# Designing a minibinder for RlpA

The target is the probable endolytic peptidoglycan transglycosylase RlpA from Spirochaetaceae.

Target sequence: MNKILLTLFILIPTIAFSHELKGNASWYGGKFIGRQTANGEKFDTEKLTAAHKTLPFNTVVDVTNISNGKTVRVRINDRGPFVEGRIIDLSKKAATDIDMINSGTASVKLKIISMPKSPQIVDIQVAAYSNILYASAMKKKLSDKGFSPSTSLSKNGIMRIMLTNIPVNKSYTIVQKLEQMGIDKILIKYKG

Starting binder: GSWKVQAINVFYDPKKDRYAASVVLLNVKTGEYILLTERNMKKEEIKDFIDWALDVLEEENEKE

Folding the sequences together gives this model.
Amino acid sequence: MNKILLTLFILIPTIAFSHELKGNASWYGGKFIGRQTANGEKFDTEKLTAAHKTLPFNTVVDVTNISNGKTVRVRINDRGPFVEGRIIDLSKKAATDIDMINSGTASVKLKIISMPKSPQIVDIQVAAYSNILYASAMKKKLSDKGFSPSTSLSKNGIMRIMLTNIPVNKSYTIVQKLEQMGIDKILIKYKG
Amino acid sequence: GSWKVQAINVFYDPKKDRYAASVVLLNVKTGEYILLTERNMKKEEIKDFIDWALDVLEEENEKE
């Protein structure tokens, strides 16, 4: 009996997921005097911060410029970019540290270093319809792609198509898949 | 209500001549938040997106 091999299979499920995400980065051009970031902080071009579409606020990521191998560590405190092909917008300081100021954009890879201890679960509204045929069609489309959609009925008879109890660390991948399916209008509720 | 608009962002994609936007709603009592996004909007659709976010804000405050 090979106890070492069985022990390795049993003990290895403690997976340290490192989400290496590839795409284009840009940086905040110009000053946004008086602007608050999406998490309520005052925008500061000299701090190592970034915008991301779905990562929880205060997630720490390493951003590596693929062309030169330079890496900067940033904290997510803002939302966006909402431009196809862009996965992160850097503060001016962060973009300077990986030599992408003059180019305006760079191909990058992301590595999640740490995530906050809250919230752990999201609910995602994928669509809302008054017409039951459209709601049924969307639920089938989602089910065919391996999702488990549910319907939440509003007082006014609006059928909200939901993906519920999604771990926060899976939400980015799910949103990307929804976008690839042509779903452009998304609501995410972060449960605390 | 306890729900507030925390941020509104609008972005332009010059390759498609289309817009994307986000709204963050924050519950100041619980720390919960809601992120609304829409992409591939024409300019005139941005107002409809903002109106949707404000409707969600009102709905959430009515649940309290």
């Amino acid at each position: 009996m090979n106890k070492i091999l069985l022990t390795l299979f049993i003990l290895i499920p403690t997976i340290a997921f490192s989400h290496e995400l590839k795409g284009n980065a840009s940086w905040y051009g110009g000053k946004f005097i008086g602007r608050q970031t999406a998490n309520g902080e005052k925008f500061d071009t000299e701090k190592l911060t970034a915008a991301h579409k779905t990562l929880p606020f205060n997630t720490v990521v390493d951003v590596t410029n693929i062309s030169n191998g330079k890496t900067v560590r940033v904290r997510i405190n803002d939302r966006g970019p909402f431009v196809e092909g862009r996965i992160i917008d850097l503060s001016k300081k962060a973009a300077t540290d990986i030599d992408m100021i003059n180019s305006g954009t760079a191909s990058v890879k992301l590595k999640i270093i740490s995530m906050p201890k809250s919230p752990q679960i999201v609910d995602i509204q994928v669509a809302a319809y008054s017409n039951i045929l459209y709601a049924s069609a969307m639920k089938k489309k989602l089910s065919d792609k391996g999702f488990s959609p549910s319907t939440s009925l509003s007082k006014n008879g609006i059928m909200r198509i939901m993906l519920t109890n999604i771990p926060v660390n899976k939400s980015y991948t799910i949103v990307q898949k929804l976008e690839q399916m042509g779903i452009d209008k998304i609501l995410i509720k972060y449960k605390g | 209500g306890s729900w507030k608009v925390q941020a509104i962002n609008v972005f332009y994609d010059p390759k498609k001549d289309r817009y994307a936007a986000s709204v963050v709603l924050l519950n100041v009592k619980t720390g919960e938040y809601i992120l609304l996004t829409e992409r591939n909007m024409k300019k005139e659709e941005i107002k409809d997106f903002i109106d949707w976010a404000l409707d969600v804000l009102e709905e959430e405050n009515e649940k309290e």

All structures and binding outcomes here are predicted, not measured.

## Variant 1

What does Y33F + I34L + E38S do to the starting binder? In its third strand, Y33 pairs backbones with target Y190, I34 touches target L187 and K189, and E38 meets target K185.

The variant is predicted to bind far worse and cannot be placed reliably, so the start remains the working design. A lost hydroxyl, altered branching or a lost charge could each be responsible.

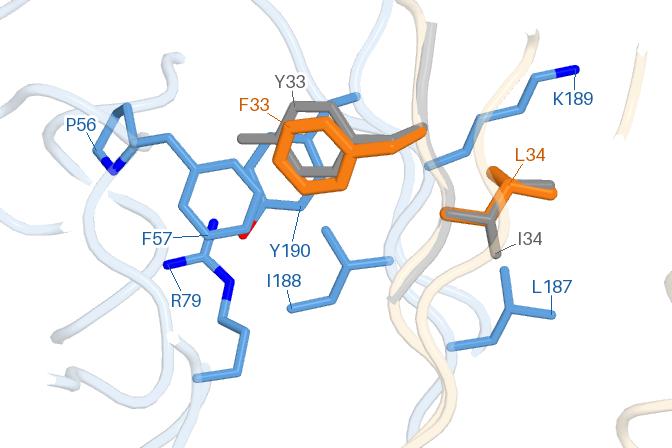
Y33F + I34L near target L187, K189 and Y190, with old side chains gray, new ones orange and target residues blue. These views use one predicted model apiece and draw its polar contacts as dashes; a bond that most other predictions lack is treated as absent in the text.

## Variant 2

How does Q6K + K16F + I34E fare? Binder Q6 touches target A38, I34 rests against target L187 and K189, and the binder's loop residue K16 has no regular partner.

The calculation strongly disfavors it and finds no dependable binding position. Placing a charge against hydrophobic target L187 is one plausible cost.

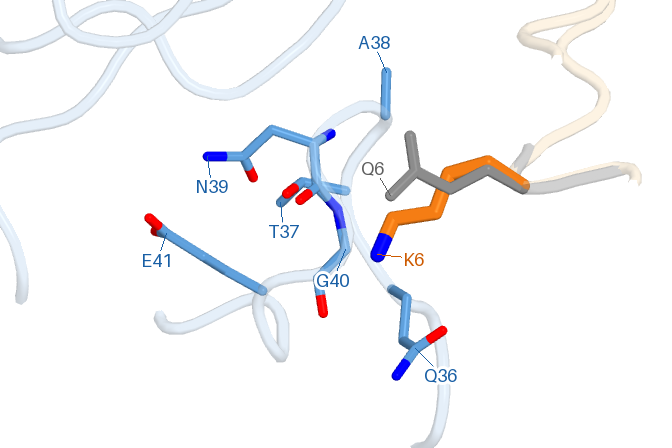
Q6K with target Q36, A38 and N39.

## Variant 3

What follows from N9E + G31P + R39K? Binder N9, in the first strand, and G31, in a loop, lack lasting target contacts. R39 touches target E179 and holds target D184 through a salt bridge and a backbone hydrogen bond.

This variant is far superior by the score and becomes the working design. E9 forms a salt bridge with target R35, though near the like-charged target D78. P31 grazes target S118 and P119, while K39 keeps the backbone bond but loses the salt bridge. Binder V24 and Y33 also gain contacts with target F57. The new charge pair or a stiffer loop may help, but neither is tested alone.

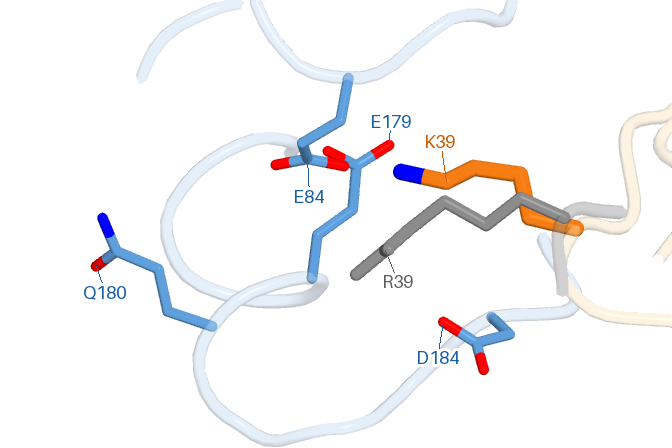
R39K with target E179 and D184.

## Variant 4

What is the effect of Q6A + V24N + E59D? Binder Q6 now hydrogen-bonds to target Q36, second-strand V24 touches target F57, and helical E59 forms a salt bridge with target R160.

Together they are predicted to be very harmful. D59 keeps the bridge, but A6 only brushes target A38, and N24 meets that same residue instead of target F57. Losing a hydrogen bond and a hydrophobic contact probably explains the drop.

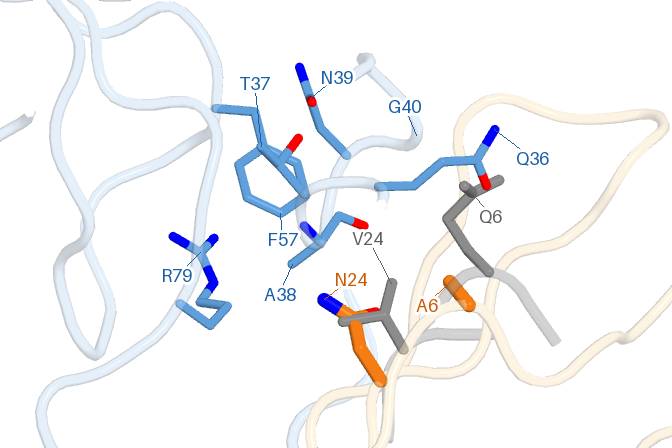
Q6A + V24N with target Q36, A38 and F57.

## Variant 5

How does V24T + K39I + W52M compare? V24 contacts target F57, K39 pairs with target D184, and W52, on the binder's helix, covers target K185 and L187.

It is far inferior by the score, and its placement is uncertain. Threonine adds polarity at a hydrophobic contact, and methionine lacks tryptophan's broad face; either may matter.

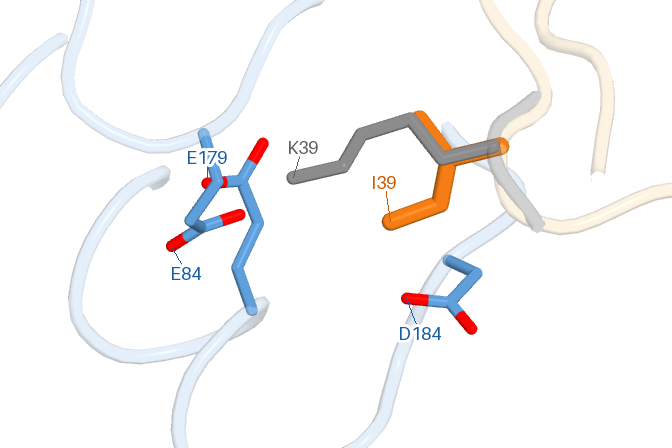
K39I with target E84, E179 and D184.

## Variant 6

What happens with E32K + L35M + E38Q? Binder E32, in a loop, touches target K191, and E38 touches target K185. L35 lies against target T54 and R79 and pairs backbones with target I188.

The set is predicted to be severely damaging, and no trustworthy complex emerges. Removing two negative charges beside target lysines, and making one positive, may spoil the electrostatic match.

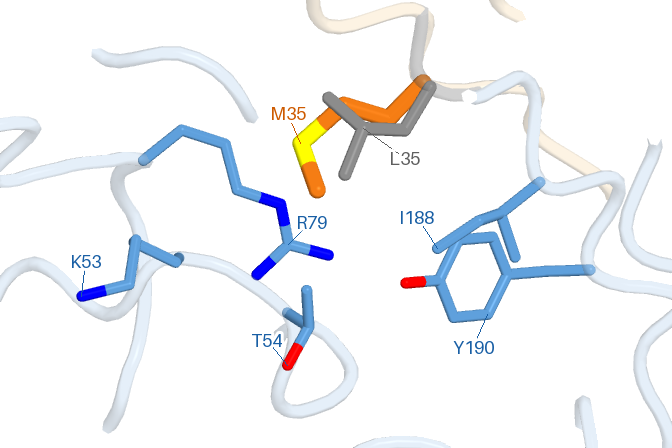
L35M with target T54, R79 and I188.

## Variant 7

Where does F11I + K39N + E59D lead? First-strand F11 meets target F82, K39 bonds to target D184, and E59 pairs with target R160.

Predicted binding is much worse, with no settled arrangement. D59 keeps its salt bridge in variant 4, so the lost aromatic contact or asparagine's weak preference for strands may matter more.

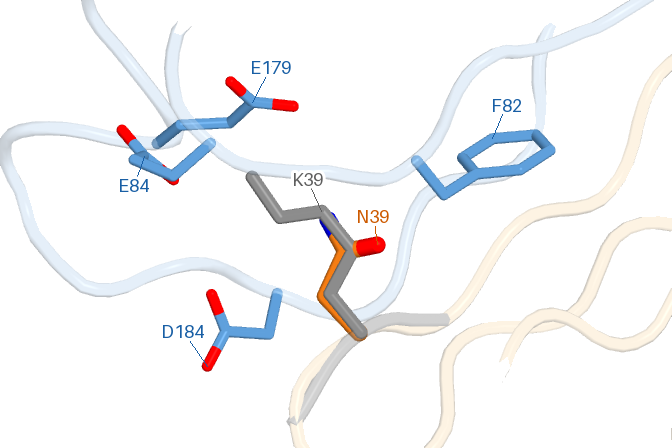
K39N with target F82, E179 and D184.

## Variant 8

What comes of A20V + E32Y + E38R? Second-strand A20 touches target F82, while the two binder glutamates adjoin target K191 and K185.

This combination is heavily disfavored by the calculation, which cannot dock it convincingly. As in variant 6, both acids disappear beside lysines, a likely penalty. Valine might also crowd target F82.

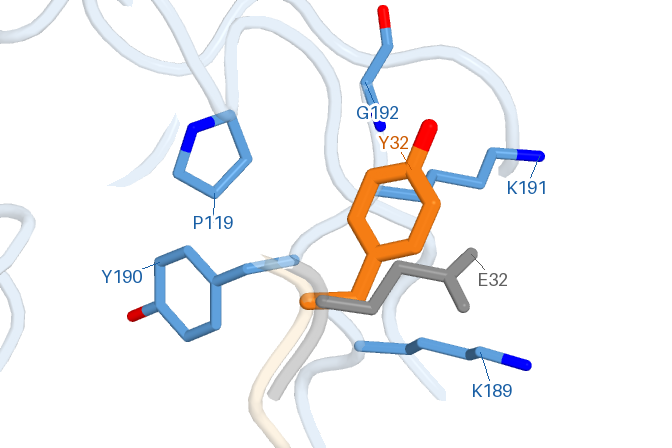
E32Y with target K189, Y190 and K191.

## Variant 9

How does the binder respond to P31D + E59Y + E60K? P31 lightly contacts target S118 and P119, and the two helix glutamates form salt bridges with target R160 and K189.

The replacements are predicted to be highly harmful, leaving the binding geometry unresolved. Neither bridge can form with these side chains, and binder K60 may repel target K189.

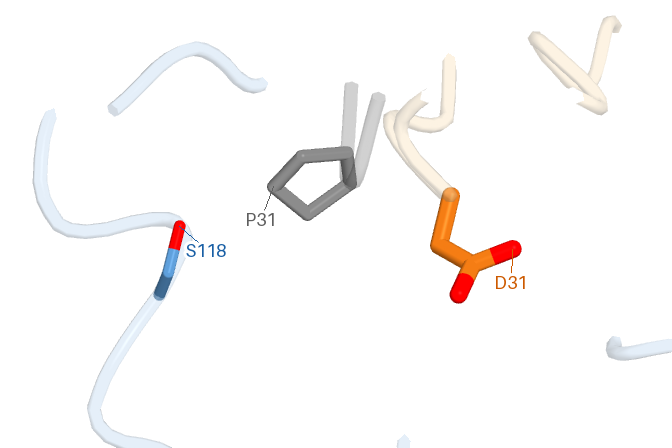
P31D with target S118.

## Variant 10

What does E32A + Y33K + L35A change? E32 touches target K191, and L35 touches target T54 and R79. Y33 nestles among target F57, P119 and Y190, with hydrogen bonds to target R79 and the backbone of target F57.

By the score, the variant is greatly inferior. Its contacts cannot be assigned reliably, but losing both ring and leucine probably removes much of the strand's packing surface.

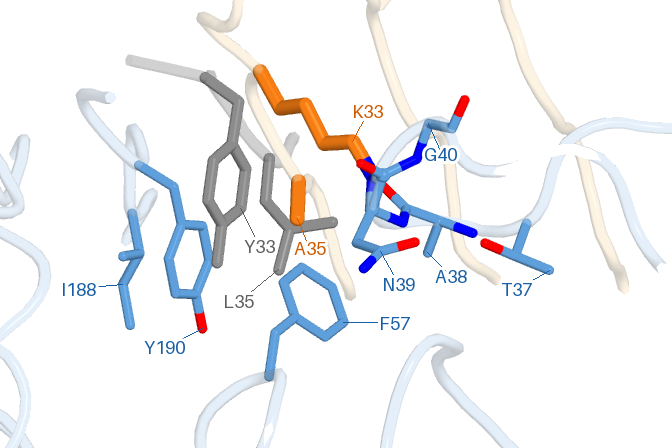
Y33K + L35A with target F57, I188 and Y190.

## Variant 11

And Y33V + L35M + E60Y? Binder Y33 and L35 pair with target Y190 and I188, while E60 forms a salt bridge with target K189.

The calculation disfavors this set sharply and yields no clear orientation. Valine suits strands but lacks tyrosine's reach and hydroxyl, and the missing helix charge may add to the cost.

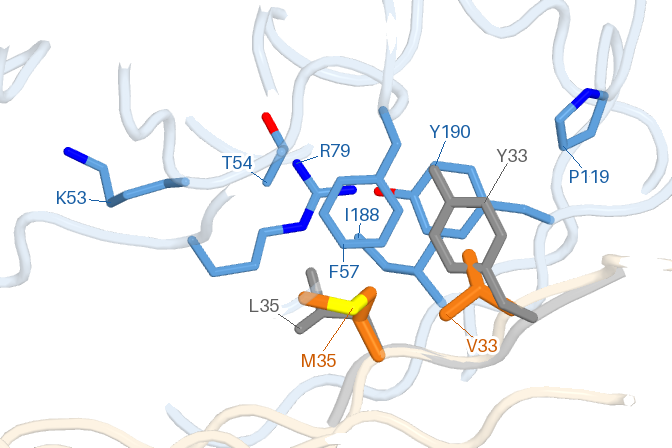
Y33V + L35M with target T54, F57, R79 and Y190.

## Variant 12

What results from L36E + K39R + W52Y? Binder L36 and W52 both lean on target L187, and K39 pairs with target D184.

The variant is predicted to bind much worse, without a well-defined interface. Arginine already fits at position 39 in the starting binder, so suspicion falls more on the new charge and smaller ring beside target L187.

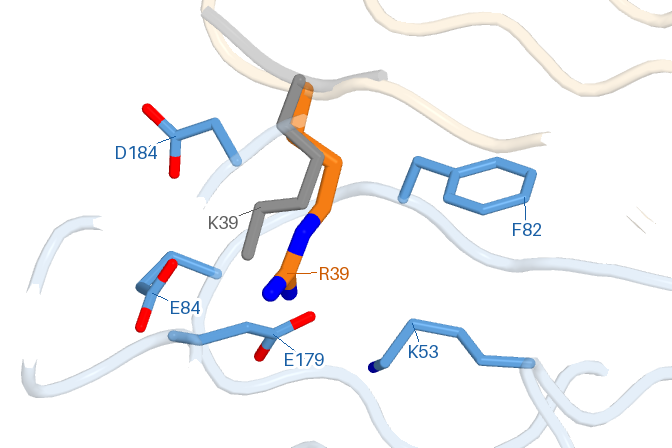
K39R with target E84, E179 and D184.

## Variant 13

How does K16Q + E32V + Y33F perform? K16 skims target E84, E32 contacts target K191, and Y33 hydrogen-bonds to target F57 and R79.

These replacements are predicted to be very damaging, and the binder's location is doubtful. Y33F also appears in variant 1, suggesting that the hydroxyl matters, although neither variant isolates it.

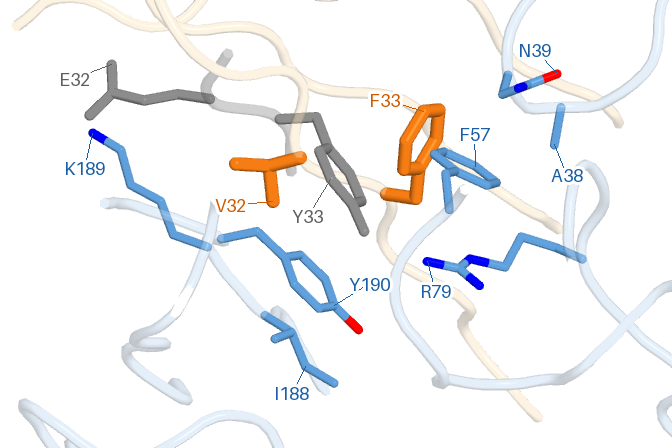
Y33F + E32V with target F57, R79 and Y190.

## Variant 14

What about Q6V + S22N + I34E? Q6 hydrogen-bonds to target Q36, second-strand S22 touches target F82, and I34 contacts target L187 and K189.

The result is far inferior by the score, with no credible docking. Valine cannot make glutamine's side-chain hydrogen bond, and I34E again puts a charge at a hydrophobic contact. Both are plausible causes.

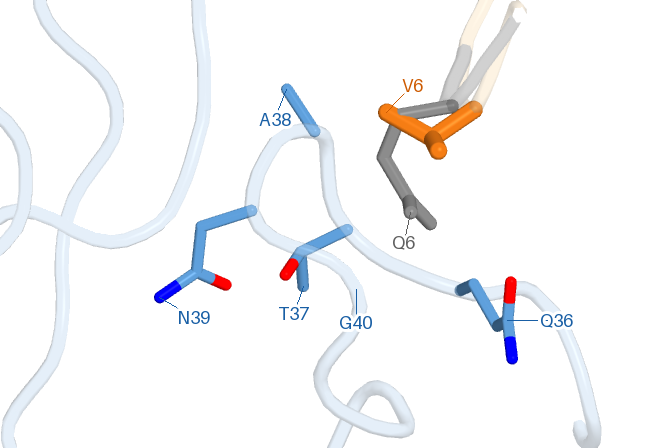
Q6V with target Q36, N39 and G40.

## Variant 15

What does I8T + S22Y + N40H do? First-strand I8 has no persistent target contact, S22 touches target F82, and third-strand N40 hydrogen-bonds to target D184.

The variant is predicted to bind far better and becomes the working design. Y22 reaches target A38 and R79 as well as F82, H40 keeps the hydrogen bond, and T8 stays unengaged. Binder E9 also no longer sits close to target D78. The ring probably fills space that serine leaves open, though the other replacements may contribute.

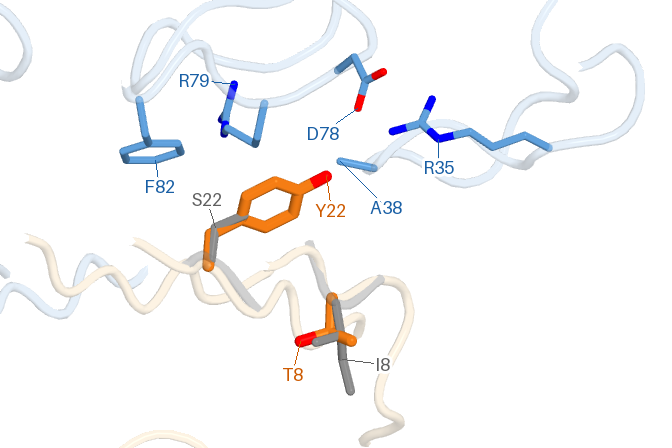
S22Y + I8T with target A38, R79 and F82.

## What this target wants

The best design overall is variant 15, which carries I8T + N9E + S22Y + G31P + R39K + N40H and is predicted to bind far better than the start.

Final binder: GSWKVQATEVFYDPKKDRYAAYVVLLNVKTPEYILLTEKHMKKEEIKDFIDWALDVLEEENEKE

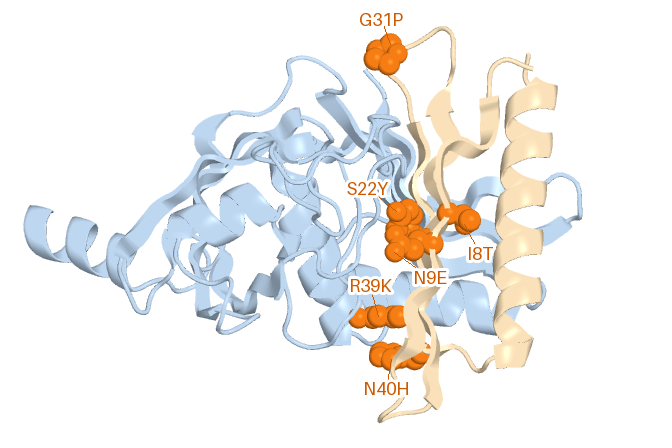
The final complex, with the target pale blue, the binder pale orange and side chains that differ from the start as orange spheres.

The predictions favor a binder strand whose positions 33, 35, 37 and 39 pair backbones with target Y190, I188, I186 and D184. On the binder, they favor tyrosine at 33, leucine at 35, and hydrophobic I34, L36, W52 and V56 around target L187. Binder F11, Y22 and the small A20 cover target F82, while binder V24 meets target F57.

Around this core, the predictions favor binder glutamates at 9, 32, 38, 59 and 60, facing target lysines and arginines, and hydrogen-bonding side chains at 6 and 40.

They argue against charging binder positions 34 or 36, making 24 polar, trimming Y33 or W52, and removing or reversing those negative charges. Because every variant combines replacements, each single-position preference remains an inference.